# Designing a minibinder against a GNAT acetyltransferase

The surface covered here includes the N-terminal strand and a neighboring helix of a GNAT family N-acetyltransferase from Vibrionaceae. The binder has 71 residues. All structures and outcomes are computed, and none comes from experiment.

Target sequence: MSSFVIRCAEKQDIHSIYQLEAEAFADHGYQHFFFRQAYDCWSQNLFVAKKETDNLGFILSVPALNTASRDGWILSLAVSKLARGQGVAKSLLNHVIEKSKDHYDRLLLTVDPENQAALTLYQSVGFQVIAEELDYFGEGEARLQMAYLL

Starting binder: DELDEAELERELERLKEAFERRRNGGDEQRLEVRRQGKQYFADLRRGRKPQDDEVIVASSLAELVKAVKEV

Computed backbone of the complex, before any changes:
Amino acid sequence: MSSFVIRCAEKQDIHSIYQLEAEAFADHGYQHFFFRQAYDCWSQNLFVAKKETDNLGFILSVPALNTASRDGWILSLAVSKLARGQGVAKSLLNHVIEKSKDHYDRLLLTVDPENQAALTLYQSVGFQVIAEELDYFGEGEARLQMAYLL
Amino acid sequence: DELDEAELERELERLKEAFERRRNGGDEQRLEVRRQGKQYFADLRRGRKPQDDEVIVASSLAELVKAVKEV
């Protein structure tokens, strides 16, 4: 393992971002058209980790409006299976945390309670469970809601 | 080919100065080096637009210097 670059996504990255999403989440992931719109709406919050021409991973965060706090939501984070073990996911998370410090009060995400690897990753960077909802995306779709305080 | 840590730090400072002497459409460029745990980072600011910023992440100082040379 040598090095990789984290930067904002460019239009030509959209296809590979979708491929990473589909590989990681299969039928539960966002569709290709969503990432084109995310690029158009939130290009400063859609980051890729690149090594030469290979897309190793991406992260998307978006602002949310609410009455009490300035929340940013991490909608998706996925890393190529071939790039696992190189700290890419953690680096992408830390990058979003750094970019968010003066803009949000907290970062939020949801995670499948049975996805221990993701849960461990998020806890390792400082996210804490703040709620559990048993039917978050419909009957039987349990999710933990986690928050990072900025 | 294999520099010691002091030599790598001097080379990195030279690369930082070279990067910062250049302008991107009249805008100031900055290169800041930082270490977090076992990883090394070069934050590249190419102007005032955040979308032009890049971060090089490397597993060693030698790899960071090698990557910055490609900038």
């Amino acid at each position: 393992m040598s090095s990789f670059v984290i930067r904002c996504a460019e239009k030509q990255d959209i296809h590979s971002i979708y491929q990473l999403e589909a590989e990681a989440f299969a039928d539960h992931g966002y569709q290709h058209f969503f990432f084109r719109q995310a690029y158009d709406c939130w290009s400063q919050n859609l980051f890729v980790a690149k090594k030469e021409t290979d897309n190793l991973g991406f992260i998307l965060s978006v602002p949310a409006l609410n009455t009490a706090s300035r929340d940013g939501w991490i909608l998706s984070l996925a890393v190529s299976k071939l790039a696992r073990g190189q700290g890419v996911a953690k680096s992408l998370l830390n990058h979003v945390i750094e970019k968010s410090k003066d803009h949000y009060d907290r970062l939020l995400l949801t995670v499948d309670p049975e996805n221990q690897a993701a849960l461990t990753l998020y806890q390792s960077v400082g996210f804490q469970v703040i709620a559990e909802e048993l039917d978050y995306f419909g009957e039987g779709e349990a999710r933990l809601q986690m928050a990072y305080l900025l | 080919d294999e520099l010691d840590e002091a030599e790598l730090e001097r080379e990195l400072e030279r690369l930082k100065e070279a990067f910062e002497r250049r302008r991107n459409g009249g805008d100031e460029q900055r290169l800041e080096v930082r270490r977090q745990g076992k990883q090394y980072f070069a934050d590249l600011r190419r102007g005032r637009k955040p979308q032009d910023d890049e971060v090089i992440v490397a597993s060693s100082l030698a790899e960071l210097v090698k990557a910055v040379k490609e900038v």

The binder's third strand pairs with the target's backbone at Phe4 and Ile6. Each step edits the current lead, initially the starting binder, and is compared with it. Edits carry forward only where stated.

## The paired strand and its surroundings

Q: Step 1 combines P50I, E54S, V57L and E63G. Binder Glu54 rests on target Val5, and Val57 on target Phe4 and Ile6, while Pro50 and Glu63 only graze the target. Does association become less stable?

A: Yes, far less stable, by prediction. No reliable pose emerges, and no single edit can be blamed.

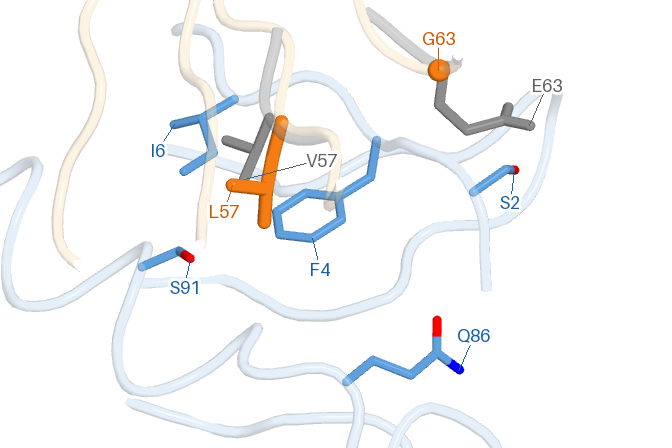
V57L and E63G, laid onto the current lead's pose near target Ser2, Phe4 and Ile6, with old side chains gray, new ones orange and target residues blue. Dashes in these pictures mark polar contacts in a single prediction; only those that persist from model to model count as bonds in the text.

Q: Step 2 makes A6E, away from the interface, and Q51K, where the binder's loop meets target Cys8. Are they tolerated without loss of affinity?

A: Yes, predicted affinity is about unchanged. Binder Lys51 keeps the contact, which apparently does not require glutamine.

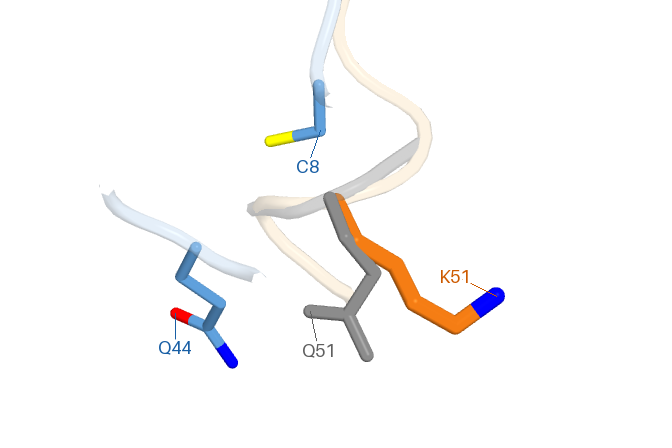
Q51K beside target Cys8 and Gln44.

Q: Step 3 tries Q51F, D53E, E54D and E63K. Binder Gln51 and Glu54 touch target Cys8 and Val5; Asp53 and Glu63 make only glancing contact. Is this a stronger or weaker candidate?

A: Weaker, the prediction says. Both contacts persist, binder Glu53 forms a salt bridge with target Lys99, and binder Lys63 meets target Met1. The contacts don't explain the loss.

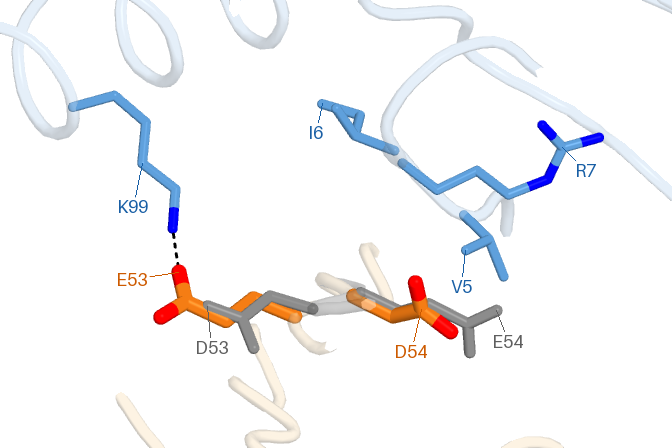
E54D and D53E near target Val5, Arg7 and Lys99.

Q: Step 4 brings D53Y and V55Y to the paired strand. Binder Asp53 hardly engages, while Val55 bonds to target Ile6 through the backbone and lies against target His95. What happens to binding?

A: Predicted binding weakens. Binder Tyr55 keeps those partners and Tyr53 brushes target Arg7, but binder Gln51 leaves target Cys8. The rings may be too bulky here.

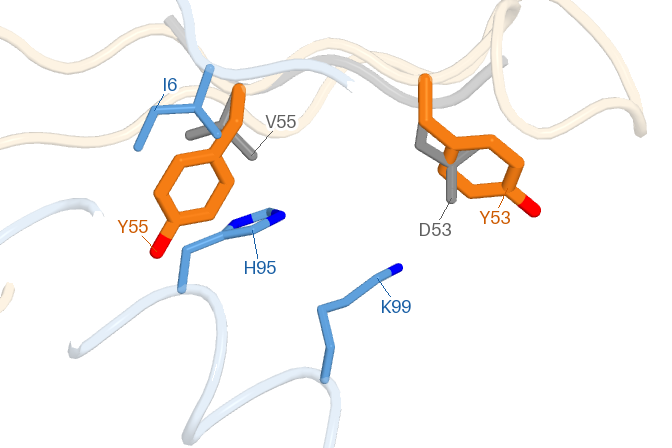
V55Y and D53Y near target Ile6, His95 and Lys99.

Q: Step 5 makes Q36E, on the binder's first strand just within reach of target Asn94, and K49R, at a loop residue without steady contact. Should we worry about binding?

A: No, predicted binding stays about level. Binder Glu36 lies near the likewise negative target Glu98, apparently at little cost.

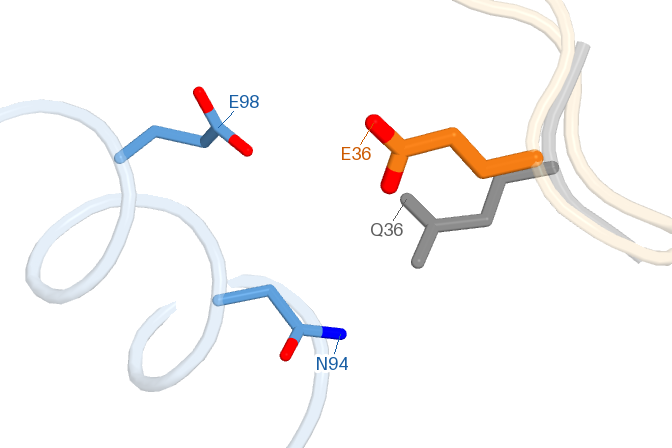
Q36E near target Asn94 and Glu98.

Q: Step 6 pairs P50R with E54Y. Binder Pro50 skims target Cys8 and Gln44, and Glu54 sits on target Val5. Would this help or hurt?

A: Hurt, in the model. Binder Tyr54 adds contact with target Arg7, but binder Arg50 approaches target Lys99, and binder Gln51 loses target Cys8. Repulsion between positive charges may contribute.

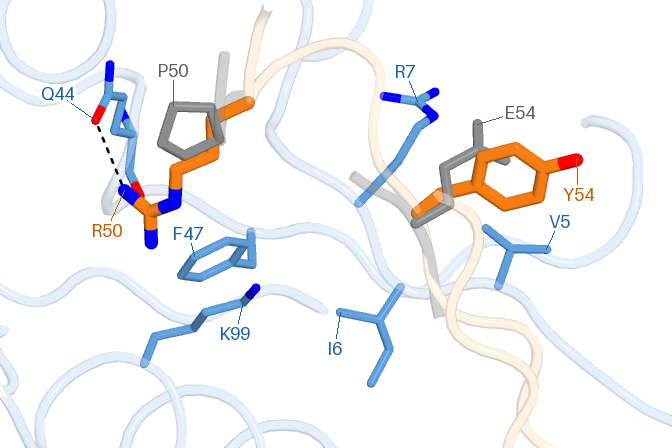
E54Y and P50R near target Val5, Arg7 and Lys99.

Q: Step 7 makes V57I and E63K. Binder Val57 covers target Phe4 and Ile6, and Glu63, in the second helix, grazes target Ser2. Is association destabilized?

A: Yes, computed stability falls. Binder Ile57 keeps valine's contacts and Lys63 hydrogen-bonds to target Ser2, so the contacts offer no explanation.

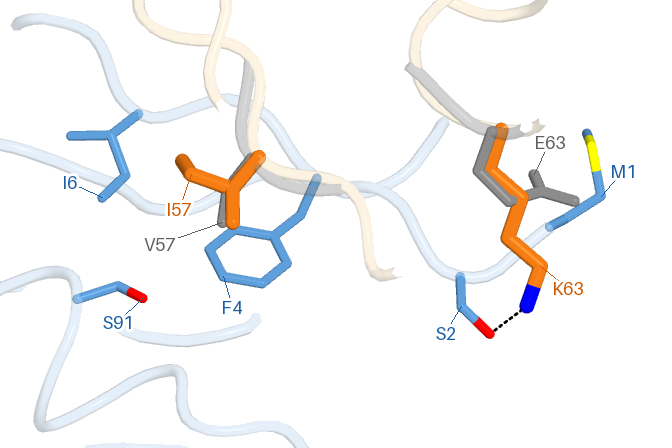
V57I and E63K near target Ser2, Phe4 and Ile6.

Q: Step 8 tries V55E and A58G, both in the paired strand. Binder Val55 meets target Ile6 and His95; Ala58 brushes target Ser2 and Ser3. Is affinity preserved?

A: No, predicted affinity drops sharply, leaving no dependable pose. Burying a charge is costly and glycine loosens strands, so either could be responsible.

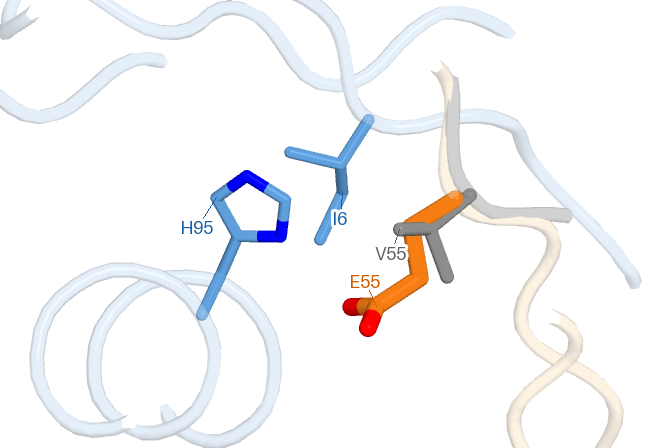
V55E near target Ile6 and His95.

Q: Step 9 combines D53M, E54I, V57I and S59L. Binder Asp53 is peripheral, Glu54 and Val57 lie along the target's strand, and Ser59 hydrogen-bonds to target Ser2. Stronger candidate or weaker?

A: Much weaker, by prediction, with no convincing placement. Leucine cannot make serine's side-chain hydrogen bond, though that is only one possible cause.

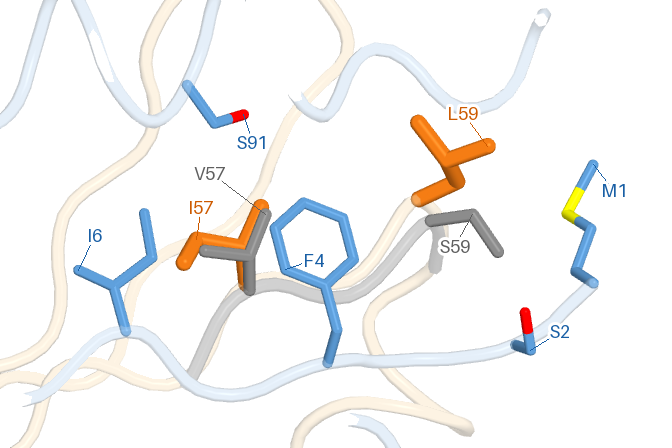
V57I and S59L near target Ser2, Phe4 and Ile6.

## The binder's second helix and first strand

Q: Step 10 makes E9L, R45K, Q51S and E63D. Binder Glu9 and Arg45 lack steady partners, Gln51 touches target Cys8, and Glu63 grazes target Ser2. What becomes of binding?

A: Predicted binding is roughly unchanged. Binder Ser51 retains target Cys8, while binder Asp63 and Ala58 settle against target Ser2 and Ser3, seemingly without net benefit.

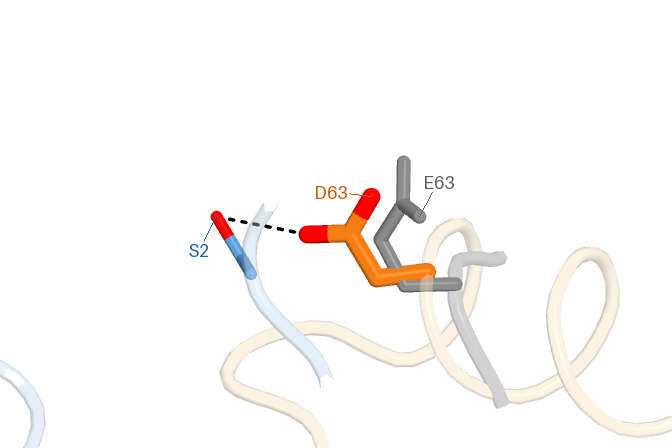
E63D beside target Ser2.

Q: Step 11 pairs Q36V with E63D. Binder Gln36 and Glu63 only skim target Asn94 and Ser2, respectively. Is there cause for concern?

A: No, binding is expected to improve, and this becomes the current lead. Binder Val36 rests on target Asn94 and Asp63 on target Ser2; binder Arg34 and Phe41 also reach target Glu98 and Ser91. Valine favors strands and may help seat the sheet against the helix, though neither edit is tested alone.

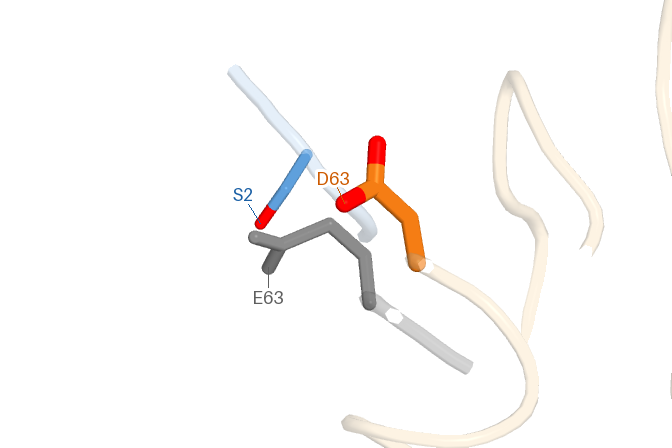
E63D next to target Ser2.

## The loop leading into the paired strand

Q: Step 12 adds L3E and D27F, both off the interface, with Q51K and D53E. Binder Gln51 touches target Cys8, and Asp53 brushes target Arg7. Help or hurt?

A: Help, by prediction, and all four edits join the current lead. Binder Lys51 has no steady contact, so touching target Cys8 seems dispensable. The longer binder Glu53 forms a salt bridge with target Lys99. That plausibly contributes, although the same bridge does not rescue step 3.

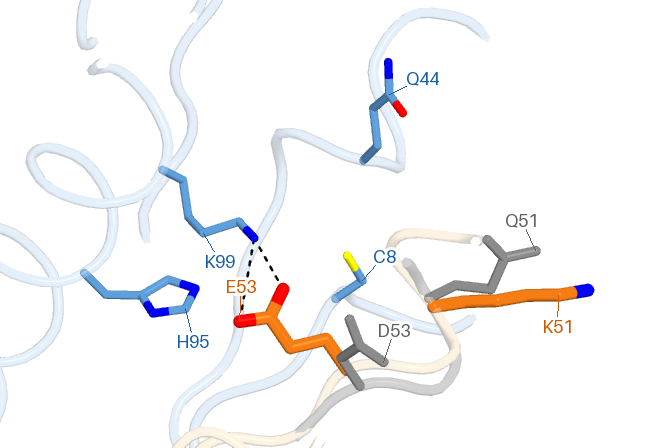
D53E and Q51K near target Cys8, His95 and Lys99.

Q: Step 13 makes D43S and P50A. Binder Asp43, in the second strand, has no steady partner, and Pro50 now rests on target Gln44. Does association lose stability?

A: No, predicted stability rises greatly, and both edits enter the current lead. Binder Ala50 still meets target Gln44 and Ser43 remains unengaged, so contacts don't explain the gain. Removing proline's backbone constraint is one possibility.

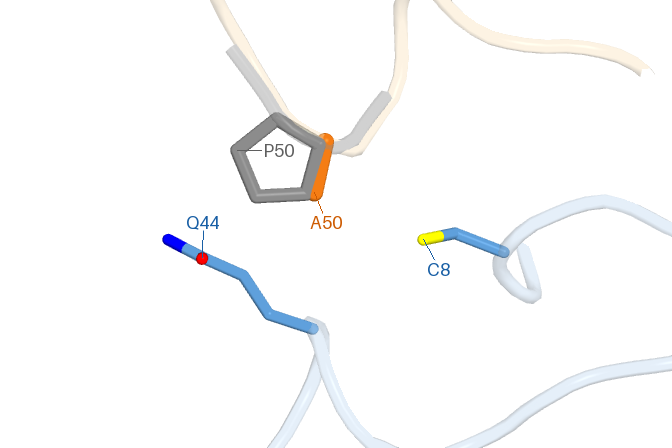
P50A near target Cys8 and Gln44.

Q: Step 14 tries F41L and A50K. Binder Phe41 lies on target Ser91, and Ala50 on target Gln44. Are these edits tolerated?

A: No, much predicted affinity is lost. Binder Lys50 adds a hydrogen bond to target Asn45, but binder Leu41 disengages, and contacts with target Gly87, Asn94 and Glu98 disappear. The aromatic ring may support this whole patch, or the lysine may shift the binder.

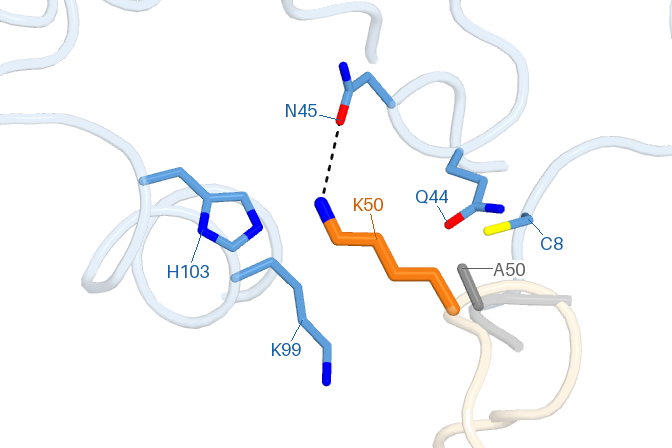
A50K near target Gln44, Asn45 and Lys99.

## The sheet facing the target's helix

Q: Step 15 makes R34L and D63G. Binder Arg34 lies against target Glu98, and Asp63 against target Ser2. Is the candidate stronger or weaker?

A: Far weaker, in the model. Binder Leu34 still touches target Glu98 but cannot complement its charge. Binder Gly63 only grazes target Met1, which binder Ala62 now contacts, and glycine may loosen the binder's helix. Either edit could matter.

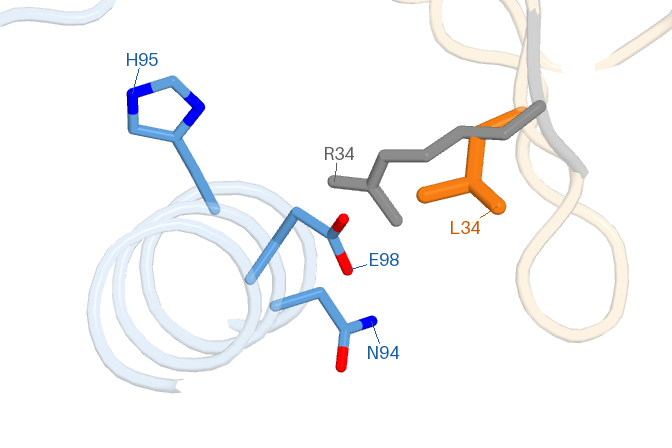
R34L near target Asn94, His95 and Glu98.

Q: Step 16 combines V36S and Q39S. Binder Val36 rests on target Asn94, and Gln39 hydrogen-bonds to target Ser91 and the backbone of target Gly87. How does binding respond?

A: Predicted binding hardly moves. Binder Ser36 hydrogen-bonds to target Asn94, while Ser39 loses glutamine's bonds. Either those bonds matter little or the new one compensates.

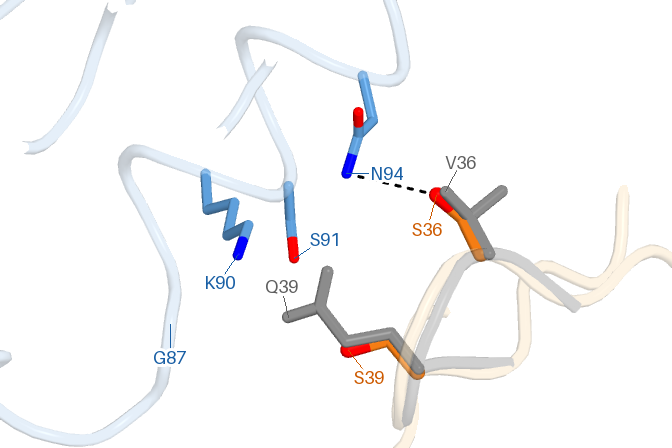
Q39S and V36S near target Gly87, Ser91 and Asn94.

Q: Step 17 makes V36D, Y40T, V68L and E70K. Of these binder residues, only Val36 has a steady partner, target Asn94. Should we be worried?

A: Yes, binding is predicted to worsen. Binder Asp36 disengages, Arg34 leaves target Glu98, and Gln39 loses its hydrogen bonds. Aspartate's poor fit in strands may contribute, as may the other edits through the binder's fold.

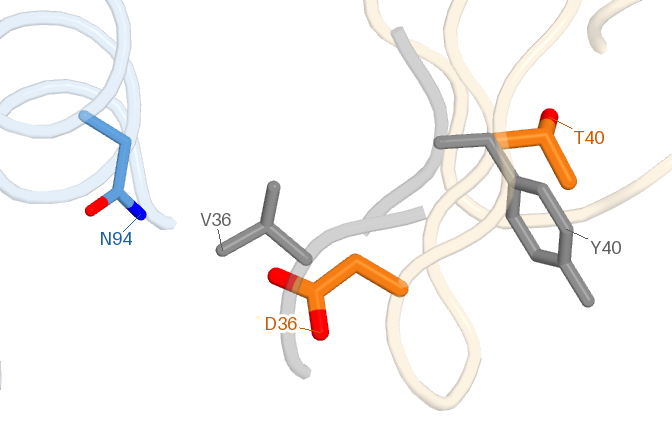
V36D and Y40T near target Asn94.

## What this target wants

The best design comes from step 13, carrying L3E, D27F, Q36V, D43S, P50A, Q51K, D53E and E63D. Its interface is confidently modelled, and its predicted binding far exceeds the starting binder's.

Final binder: DEEDEAELERELERLKEAFERRRNGGFEQRLEVRRVGKQYFASLRRGRKAKDEEVIVASSLADLVKAVKEV

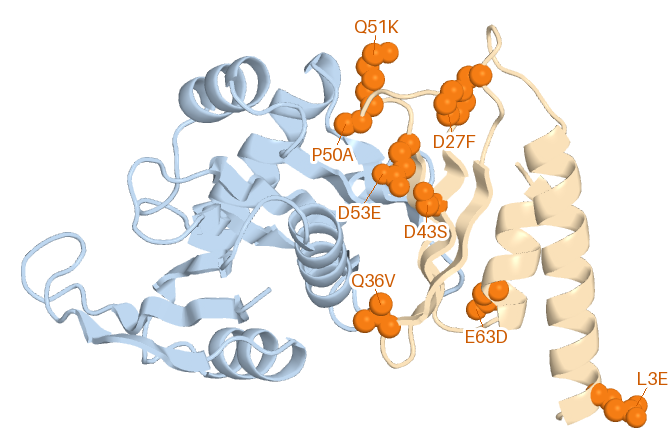
The final complex, with the target pale blue, the binder pale orange and side chains that differ from the start as orange spheres.

The predictions favor a paired strand with compact, nonpolar binder Val55 and Val57 along target Phe4, Ile6 and His95, and binder Glu54 against target Val5. Facing the target's helix, they favor positive Arg34, aromatic Phe41 and a small, neutral side chain at binder position 36. At the margins, they favor binder Glu53 opposite target Lys99, small Ala50 by target Gln44, and short, acidic Asp63 by target Ser2. Binder position 51 appears permissive.

They disfavor variants with bulk or charge at binder position 55, larger side chains at 57, long positive ones at 50, or glycine or lysine at 63. Because every edit comes with others, these preferences remain inferences.